The starting design is an antibody Fv set against a C-type lectin domain-containing protein from oysters (Ostreidae), of which the sequence here may be a single domain. Its heavy chain reaches a helix and nearby loops of the target, while its light chain covers adjoining strands and loops. All the structures and effects described here are computed, by evaluating the interface in predicted complexes, and none is measured.

Target sequence: MSLLRTFNDSRTFCSSLSPPAYVIEVQSQAENDWLLELTATLCEAPNKYWLNGYDTDNSGTFTWINGQNQTTYTNWHTGQPDDFYGIGSEKCIVSSTGFEGVWVDIQCTESRPVVCERNV

Starting design: VH: QVQLQQSGPRLVRPSQTLSLTCAISGDSINKRLVASNWIRQSPSRGLEWLGYTYVGVVQRNDYAVSVKSRITVNPDTSRNQFTLQLNSVTPEDTALYYCARSEDWSYLAYWGQGTLVTVSS VL: QSALTQPASVSGSPGQSITISCTGTSSDVIYFGAVSWYQQHPDKAPKVLLYYVNKRSSGVSSRFSGSKSGNTASLTISGLQAEDQADYHCSSLTDSDKTVFGGGTKLTVL

A model of the two together, with the target as the first chain:
């Protein structure tokens, strides 16, 4: 069971693993389905998991931090991203694993569980 | 049009299991972003959400903390219905029970007719 | 003890406007603009009036409107009519997407 961490602490946690990893990036429907299936096997309640992307210029366009290629795949919940806390705030992304993995933008300082992944 | 039809016994003895069924017509239990919920209503606690089941890529369930140790909500996709089981009931579980289905995961768009369940010896 | 606080009762005369408040008891109760409002007449199931704070469900009169400021959502009923006499429940999601309800407000039309 993952501890809850801010986004930055989650990045540090994943990078501190041996071998090092990074916060999950969901770049396809297949990766989304994999995340849903993985988190179901952990026998935990549905939750909102950090994704490894953010919007630093508040444009509503999120970029994957570790991915070399950006894809057009998105899985936003209806009406997201909404920048609830105002223009100019850094926004982070979570996957709502109870809701087909739909994405919601939230404050990066909230505490959420994380899935770390590695290149194969 | 979506309709929810509830069934189940109205009198349950203390320590037994309360079981209710909600049949869905006009929609599929598998509909994307639509969870199947149970809610109860009593004078002392008002409306109280109990839990849901969701049938998607994987089945997901979640329950109110207050009943988590005693509750199970199960889908039956072949009959297009879902059930509530609440174990070890006491008179404090006496309430009007509703099934309800969400829209877009966020609000309860469709409600059953309600079933008044009395827990008494 | 409800995570959402509503006044127990409100009243108004026909033609007036009234407002029912719904306040979260912690900052994580009202999330992603997920506040919804339900009308319940005696012996009937609740019926959704508003969702996403201010969106009206199909067939709901424009006399019903909603707003949110900080931790408080409000339902406003303008042009109050006798058939508006009912119980009104607010609802939202917790941070973990559990549904919570307010304690309900009994509206009396004088």
């Amino acid at each position: 069971m993952s501890l809850l961490r801010t986004f930055n602490d989650s990045r540090t946690f994943c990078s501190s693993l041996s071998p090092p990893a990074y916060v999950i990036e969901v770049q396809s429907q297949a990766e989304n389905d994999w995340l849903l299936e993985l988190t179901a096997t952990l026998c935990e309640a549905p939750n909102k998991y950090w994704l490894n992307g953010y919007d630093t210029d508040n444009s509503g366009t999120f970029t994957w931090i570790n991915g070399q290629n950006q894809t057009t795949y998105t899985n936003w919940h209806t009406g997201q991203p909404d920048d609830f806390y105002g223009i100019g705030s850094e926004k982070c992304i979570v996957s709502s694993t109870g809701f087909e993995g739909v994405w919601v933008d939230i404050q990066c300082t909230e505490s959420r569980p994380v899935v770390c992944e590695r290149n194969v | 049009q979506v309709q929810l039809q509830q069934s189940g016994p109205r009198l349950v003895r203390p320590s037994q299991t309360l079981s209710l069924t909600c049949a869905i017509s006009g929609d599929s239990i598998n509909k994307r972003l639509v969870a199947s919920n149970w809610i109860r209503q009593s004078p002392s606690r008002g409306l109280e959400w109990l839990g849901y089941t969701y049938v998607g890529v994987v089945q997901r369930n979640d329950y109110a903390v207050s009943v988590k140790s005693r509750i199970t909500v199960n889908p039956d996709t072949s009959r297009n219905q879902f059930t509530l089981q609440l174990n070890s009931v006491t008179p404090e579980d006496t309430a009007l029970y509703y099934c309800a289905r969400s829209e877009d995961w966020s609000y309860l768009a469709y409600w059953g007719q309600g079933t008044l369940v009395t827990v008494s010896s | 003890q409800s995570a959402l606080t509503q006044p127990a009762s409100v009243s108004g005369s026909p033609g007036q406007s009234i407002t029912i408040s719904c306040t979260g008891t912690s900052s994580d109760v009202i999330y992603f603009g997920a506040v919804s409002w339900y009308q319940q007449h005696p012996d009937k199931a609740p019926k959704v009036l508003l969702y996403y704070v201010n969106k009206r469900s199909s067939g709901v009169s424009s006399r019903f409107s909603g707003s949110k400021s900080g931790n408080t959502a409000s339902l406003t009923i303008s042009g109050l009519q006798a058939e508006d006499q009912a119980d009104y429940h607010c609802s939202s999601l917790t941070d973990s997407d559990k549904t919570v309800f307010g304690g309900g407000t009994k509206l009396t039309v004088l």

Residues are numbered sequentially along each chain, not by an antibody scheme. The target loop from T97 to E100 lies between the two variable domains. Heavy-chain L33 and W105 rest on its F99, heavy-chain Y54 hydrogen bonds to its E100, and heavy-chain V57 and V58 lie along the target helix from D33 to A40. Heavy-chain R60 spans helix and loop, and heavy-chain D104 hydrogen bonds to target H77 and T78. Light-chain Y31 and F32 lean on target K48, while light-chain D97 and D95 form salt bridges with target K48 and R112, respectively. Each step mutates the incumbent, the best design so far, and is compared with it.

The first step, heavy-chain R60Y, lowers predicted affinity. This CDR-H2 arginine hydrogen bonds to target T39 and the backbone of T97, and lies against A40, T97 and G98. With tyrosine the complex cannot be placed reliably, so there are no new contacts to read. Presumably a rigid ring is a poor substitute for a long, flexible donor that reaches both helix and loop. The starting design stays.

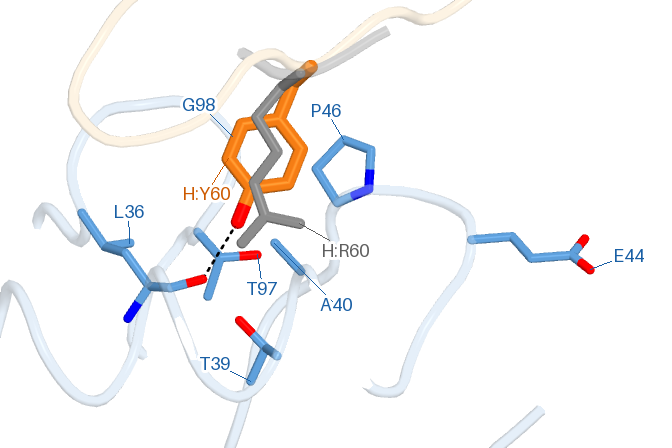
Heavy-chain R60Y, with the old side chain in gray, the new one in orange, and target residues including T39, A40, T97 and G98 in blue. Each close-up shows one of several predicted models, with close polar atoms joined by dashes; only those that persist from model to model count as bonds in the text.

Heavy-chain Y54S + light-chain I30G is favored by the calculation. The serine gives up the tyrosine's hydrogen bond and packing with target E100 and only grazes G98. Neighbors take over: heavy-chain R32 forms a salt bridge with E100, heavy-chain W105 packs against it, and heavy-chain Y52 hydrogen bonds to the G98 backbone, although heavy-chain L33 leaves target F99. Light-chain position 30 has no persistent contact before or after. Removing the ring may let the glutamate find a charged partner, but the two mutations cannot be credited separately. Both are carried forward.

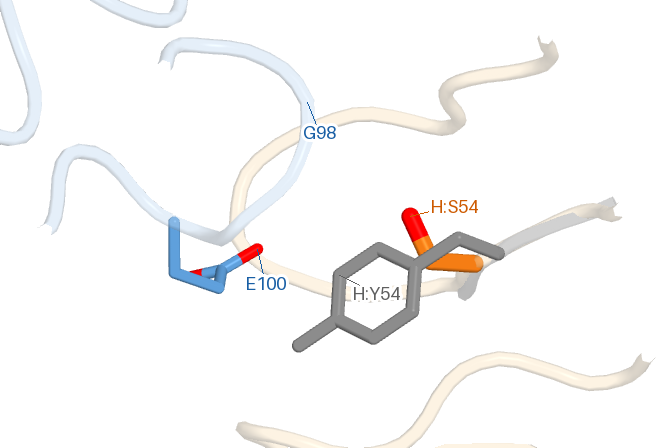
Heavy-chain Y54S beside target G98 and E100.

With heavy-chain L108F, predicted affinity is higher again, and this becomes the incumbent. Neither side chain at this CDR-H3 position keeps hold of the target. The visible change is at heavy-chain R60, which trades a hydrogen bond to the target L36 backbone for one to T97. The phenylalanine may adjust packing within the Fv, but its contacts do not explain the gain.

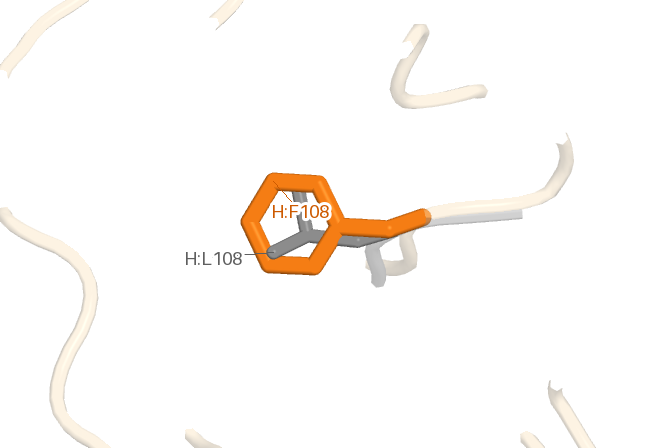
Heavy-chain L108F, with no target residue near enough to be drawn.

Light-chain Y52E leaves predicted affinity about the same. Tyrosine and glutamate both rest on target T78, and heavy-chain W105 picks up packing and a backbone hydrogen bond with target H77, to no clear benefit. This CDR-L2 position seems not to need a ring. The incumbent keeps its tyrosine.

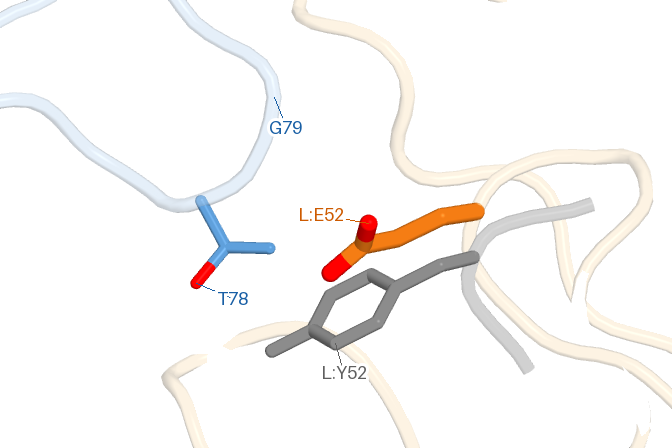
Light-chain Y52E next to target T78 and G79.

The calculation strongly disfavors heavy-chain W105P. The CDR-H3 tryptophan covers target F99 and E100 and hydrogen bonds to the F99 backbone. Proline touches H77 and F99 but loses both that bond and E100. Other contacts go too: heavy-chain D104 loses its backbone bond to target H77, heavy-chain R60 its bond to T97, and light-chain L93 its packing on F99. Proline offers little surface and restricts the backbone, so it probably disturbs the loop as well as uncovering the target. It is not kept.

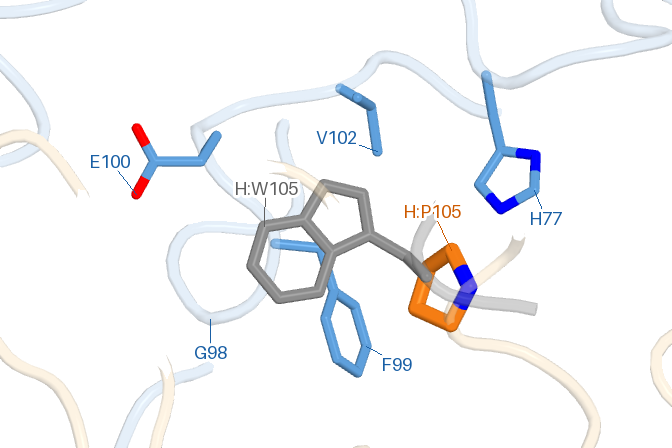
Heavy-chain W105P among target H77, G98, F99, E100 and V102.

Predicted affinity is lower for light-chain G30Y + L93Y. Where the glycine only brushes target F84, the tyrosine at 30 lies against V104 and I106, and the one at 93 preserves the leucine's contact with F99. Meanwhile heavy-chain R32 moves its salt bridge from target E100 to D33, and the hydrogen bonds from heavy-chain R60 to target T97 and heavy-chain D104 to target H77 disappear as others form. The added bulk may unsettle more than it supplies, though either mutation could be responsible. Both are dropped.

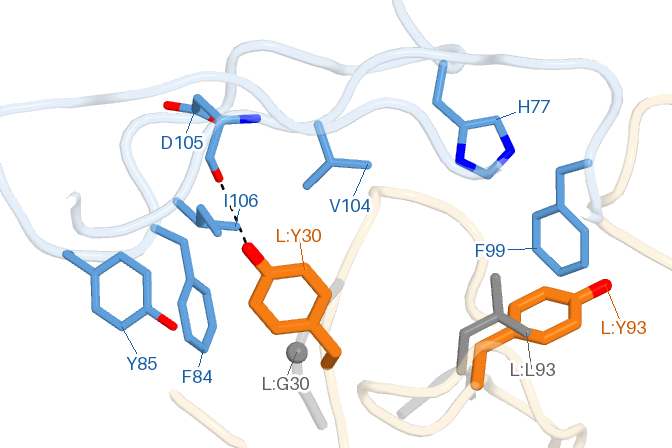
Light-chain G30Y + L93Y with target residues including F84, F99, V104 and I106.

Heavy-chain N61D + light-chain D97T gives much lower predicted affinity. Heavy-chain N61 has only a glancing contact with target P46, and its replacement has nothing steady. Light-chain D97, in CDR-L3, has more to lose: a salt bridge with target K48, a hydrogen bond to S96 and packing on F99. Threonine sits against G98 and F99 but makes neither polar interaction. The missing carboxylate is the likelier cause, although this step does not isolate it. The incumbent stands.

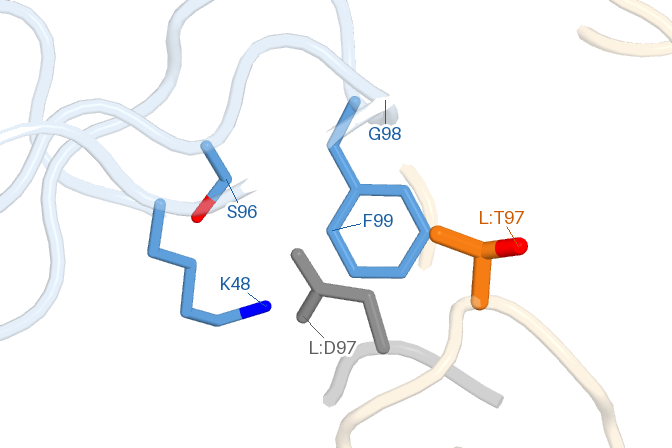
Light-chain D97T with target K48, S96, G98 and F99.

Heavy-chain R32G + light-chain Y31D is also strongly disfavored. Glycine removes the CDR-H1 arginine's packing and salt bridge with target E100. The light-chain aspartate exchanges the tyrosine's contact with target V104 for contacts with Y85 and I106, including a hydrogen bond to Y85, but it brings a negative charge close to target E110. A lost attraction and a new repulsion could both contribute, and fresh packing of light-chain F32 on target H77 and Q80 does not compensate. Neither mutation is retained.

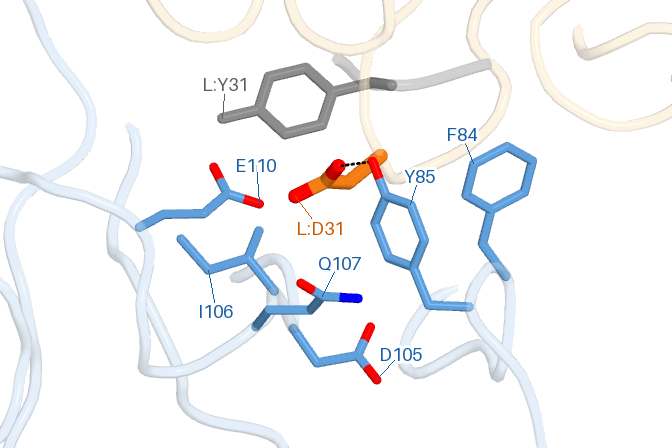
Light-chain Y31D near target Y85, I106 and E110, with the old binder laid onto the new pose.

Light-chain D95G lowers predicted affinity and is set aside. In the incumbent this aspartate sits near the like charge of target E110 and makes backbone hydrogen bonds to target K48 and R112. Glycine keeps those bonds and removes the apparent repulsion, so the contacts do not account for the result. One possibility is that glycine makes CDR-L3 more flexible and therefore costlier to order against the target.

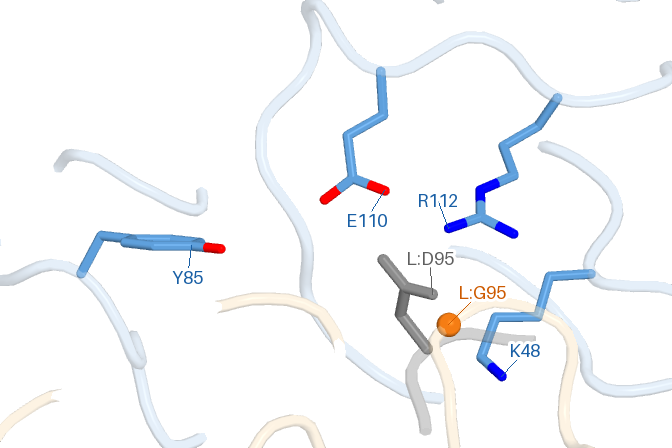
Light-chain D95G with target K48, Y85, E110 and R112.

For heavy-chain R32H + V57S, predicted affinity is far lower, and the incumbent is unchanged. The arginine pairs with target E100 and the valine lies on D33, L36 and E37 of the target helix, whereas the mutant yields no trustworthy pose. Histidine is shorter than arginine and mostly neutral, and serine lacks valine's branched nonpolar surface. Either could plausibly weaken the original contact.

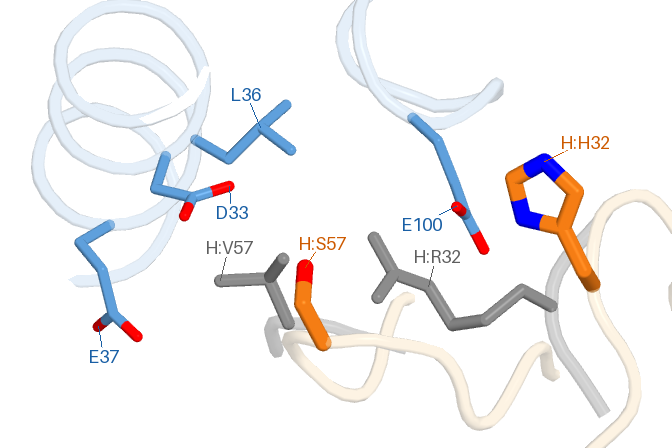
Heavy-chain R32H + V57S with target D33, L36, E37 and E100.

Heavy-chain W105D is disfavored by the calculation. The aspartate still touches target F99 and finds a salt bridge with K48, but it gives up the tryptophan's contact with E100 and bond to the F99 backbone. The pose shifts: heavy-chain L33 settles on target F99, E100 and V102, while heavy-chain R32 loses its salt bridge to E100, heavy-chain Y52 its bond to G98, and heavy-chain V57 its contact with D33. The new ion pair apparently does not repay these losses, and tryptophan stays.

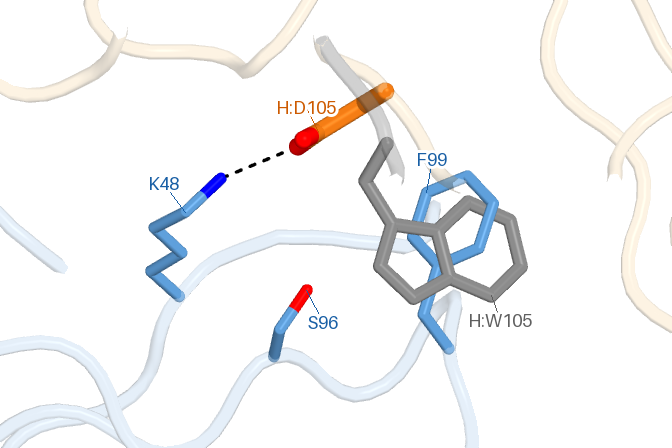
Heavy-chain W105D with target K48, S96 and F99, the old binder superposed on the new pose.

Light-chain D97V sharply lowers predicted affinity and is discarded. No dependable pose emerges, but valine cannot reproduce the aspartate's salt bridge to target K48 or its side-chain hydrogen bond to S96. This time the position is changed alone, so the loss belongs to it. Together with the earlier threonine variant, that suggests the site needs the carboxylate and that similar size is not enough.

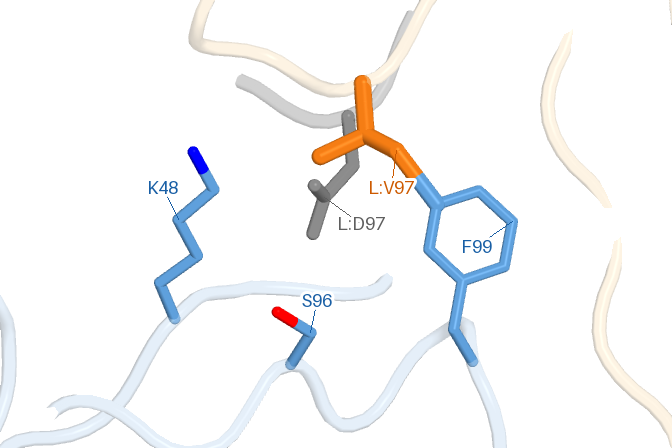
Light-chain D97V beside target K48, S96 and F99.

The calculation heavily disfavors heavy-chain V57A + light-chain T94A, so neither is adopted. In the incumbent the valine covers target D33, L36 and E37, while the threonine hardly reaches target K48. The mutant's placement is too uncertain to interpret. Both designs that shrink heavy-chain V57 fare badly, consistent with a need for nonpolar bulk against the helix, but each carries a second mutation.

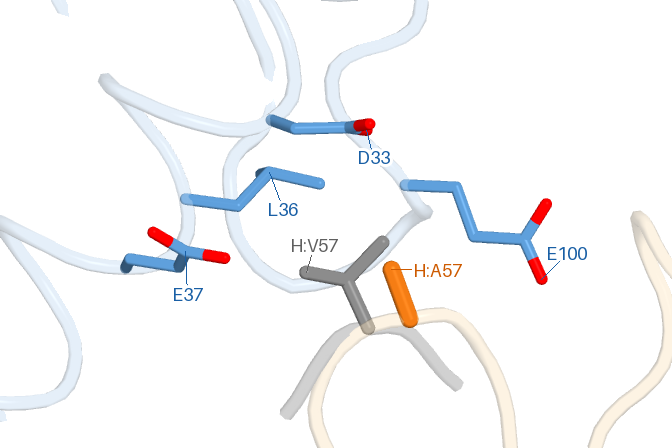
Heavy-chain V57A with target D33, L36, E37 and E100.

Heavy-chain W105F gives higher predicted affinity and becomes the incumbent. Phenylalanine keeps the packing on target F99 and E100 without the tryptophan's hydrogen bond to the F99 backbone. Heavy-chain L33 gains packing and a backbone hydrogen bond with E100, while heavy-chain R60 lets go of target T97. Set beside proline and aspartate, this suggests that what matters is an aromatic face across both F99 and E100, and that the hydrogen bond is dispensable. The smaller ring may also let CDR-H1 come closer.

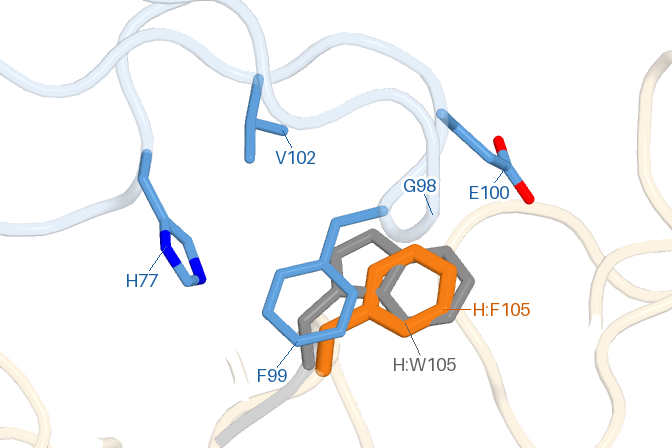
Heavy-chain W105F among target H77, G98, F99, E100 and V102.

Heavy-chain S106T makes essentially no difference to predicted affinity. Serine and threonine alike only skim target H77, so the extra methyl group seems to find little to do. The incumbent retains serine.

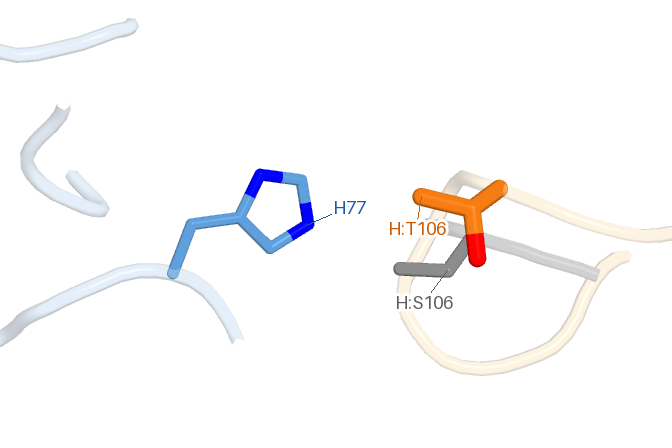
Heavy-chain S106T next to target H77.

The best design of the run therefore carries heavy-chain Y54S + W105F + L108F and light-chain I30G. Its predicted affinity is far higher than that of the starting design, and its interface is modelled with confidence.

Final design: VH: QVQLQQSGPRLVRPSQTLSLTCAISGDSINKRLVASNWIRQSPSRGLEWLGYTSVGVVQRNDYAVSVKSRITVNPDTSRNQFTLQLNSVTPEDTALYYCARSEDFSYFAYWGQGTLVTVSS VL: QSALTQPASVSGSPGQSITISCTGTSSDVGYFGAVSWYQQHPDKAPKVLLYYVNKRSSGVSSRFSGSKSGNTASLTISGLQAEDQADYHCSSLTDSDKTVFGGGTKLTVL

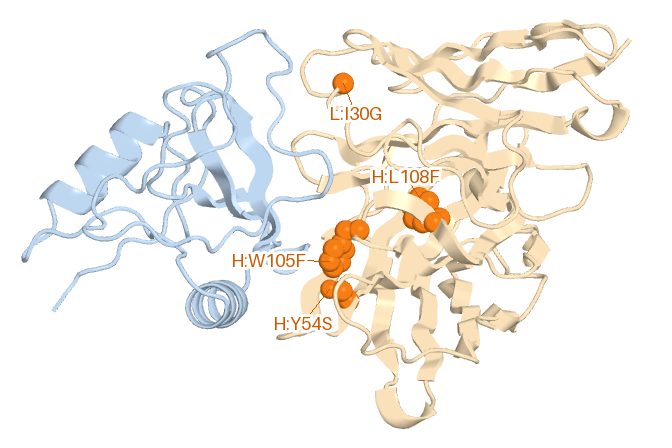
The whole final complex, with the target in pale blue, the binder in pale orange, and side chains that differ from the start as orange spheres.

Against this target, the predictions favor a binder that encloses F99 and E100 with aromatic and aliphatic side chains and gives E100 and K48 oppositely charged partners. Heavy-chain 105 does best as an aromatic, phenylalanine ahead of tryptophan, with heavy-chain L33 and Y52 and light-chain L93 completing the enclosure. Single mutations support aspartate at light-chain 97, facing target K48 and S96, and arginine over tyrosine at heavy-chain 60, between the target's helix and loops. Arginine at heavy-chain 32 for target E100, valine at heavy-chain 57 for the helix, and small residues at heavy-chain 54 and light-chain 30 also appear favored, though only paired mutations test them. Phenylalanine at heavy-chain 108 helps without steady target contact, while light-chain 52 and heavy-chain 106 tolerate the changes tried.

The predictions argue against proline or aspartate at heavy-chain 105, neutral replacements at light-chain 97 and glycine at light-chain 95. Less certainly, they discourage a new acid at light-chain 31 near target E110, and added bulk at light-chain 30 and 93 together. A new contact is best judged by what happens to the existing ones around target F99, E100 and K48.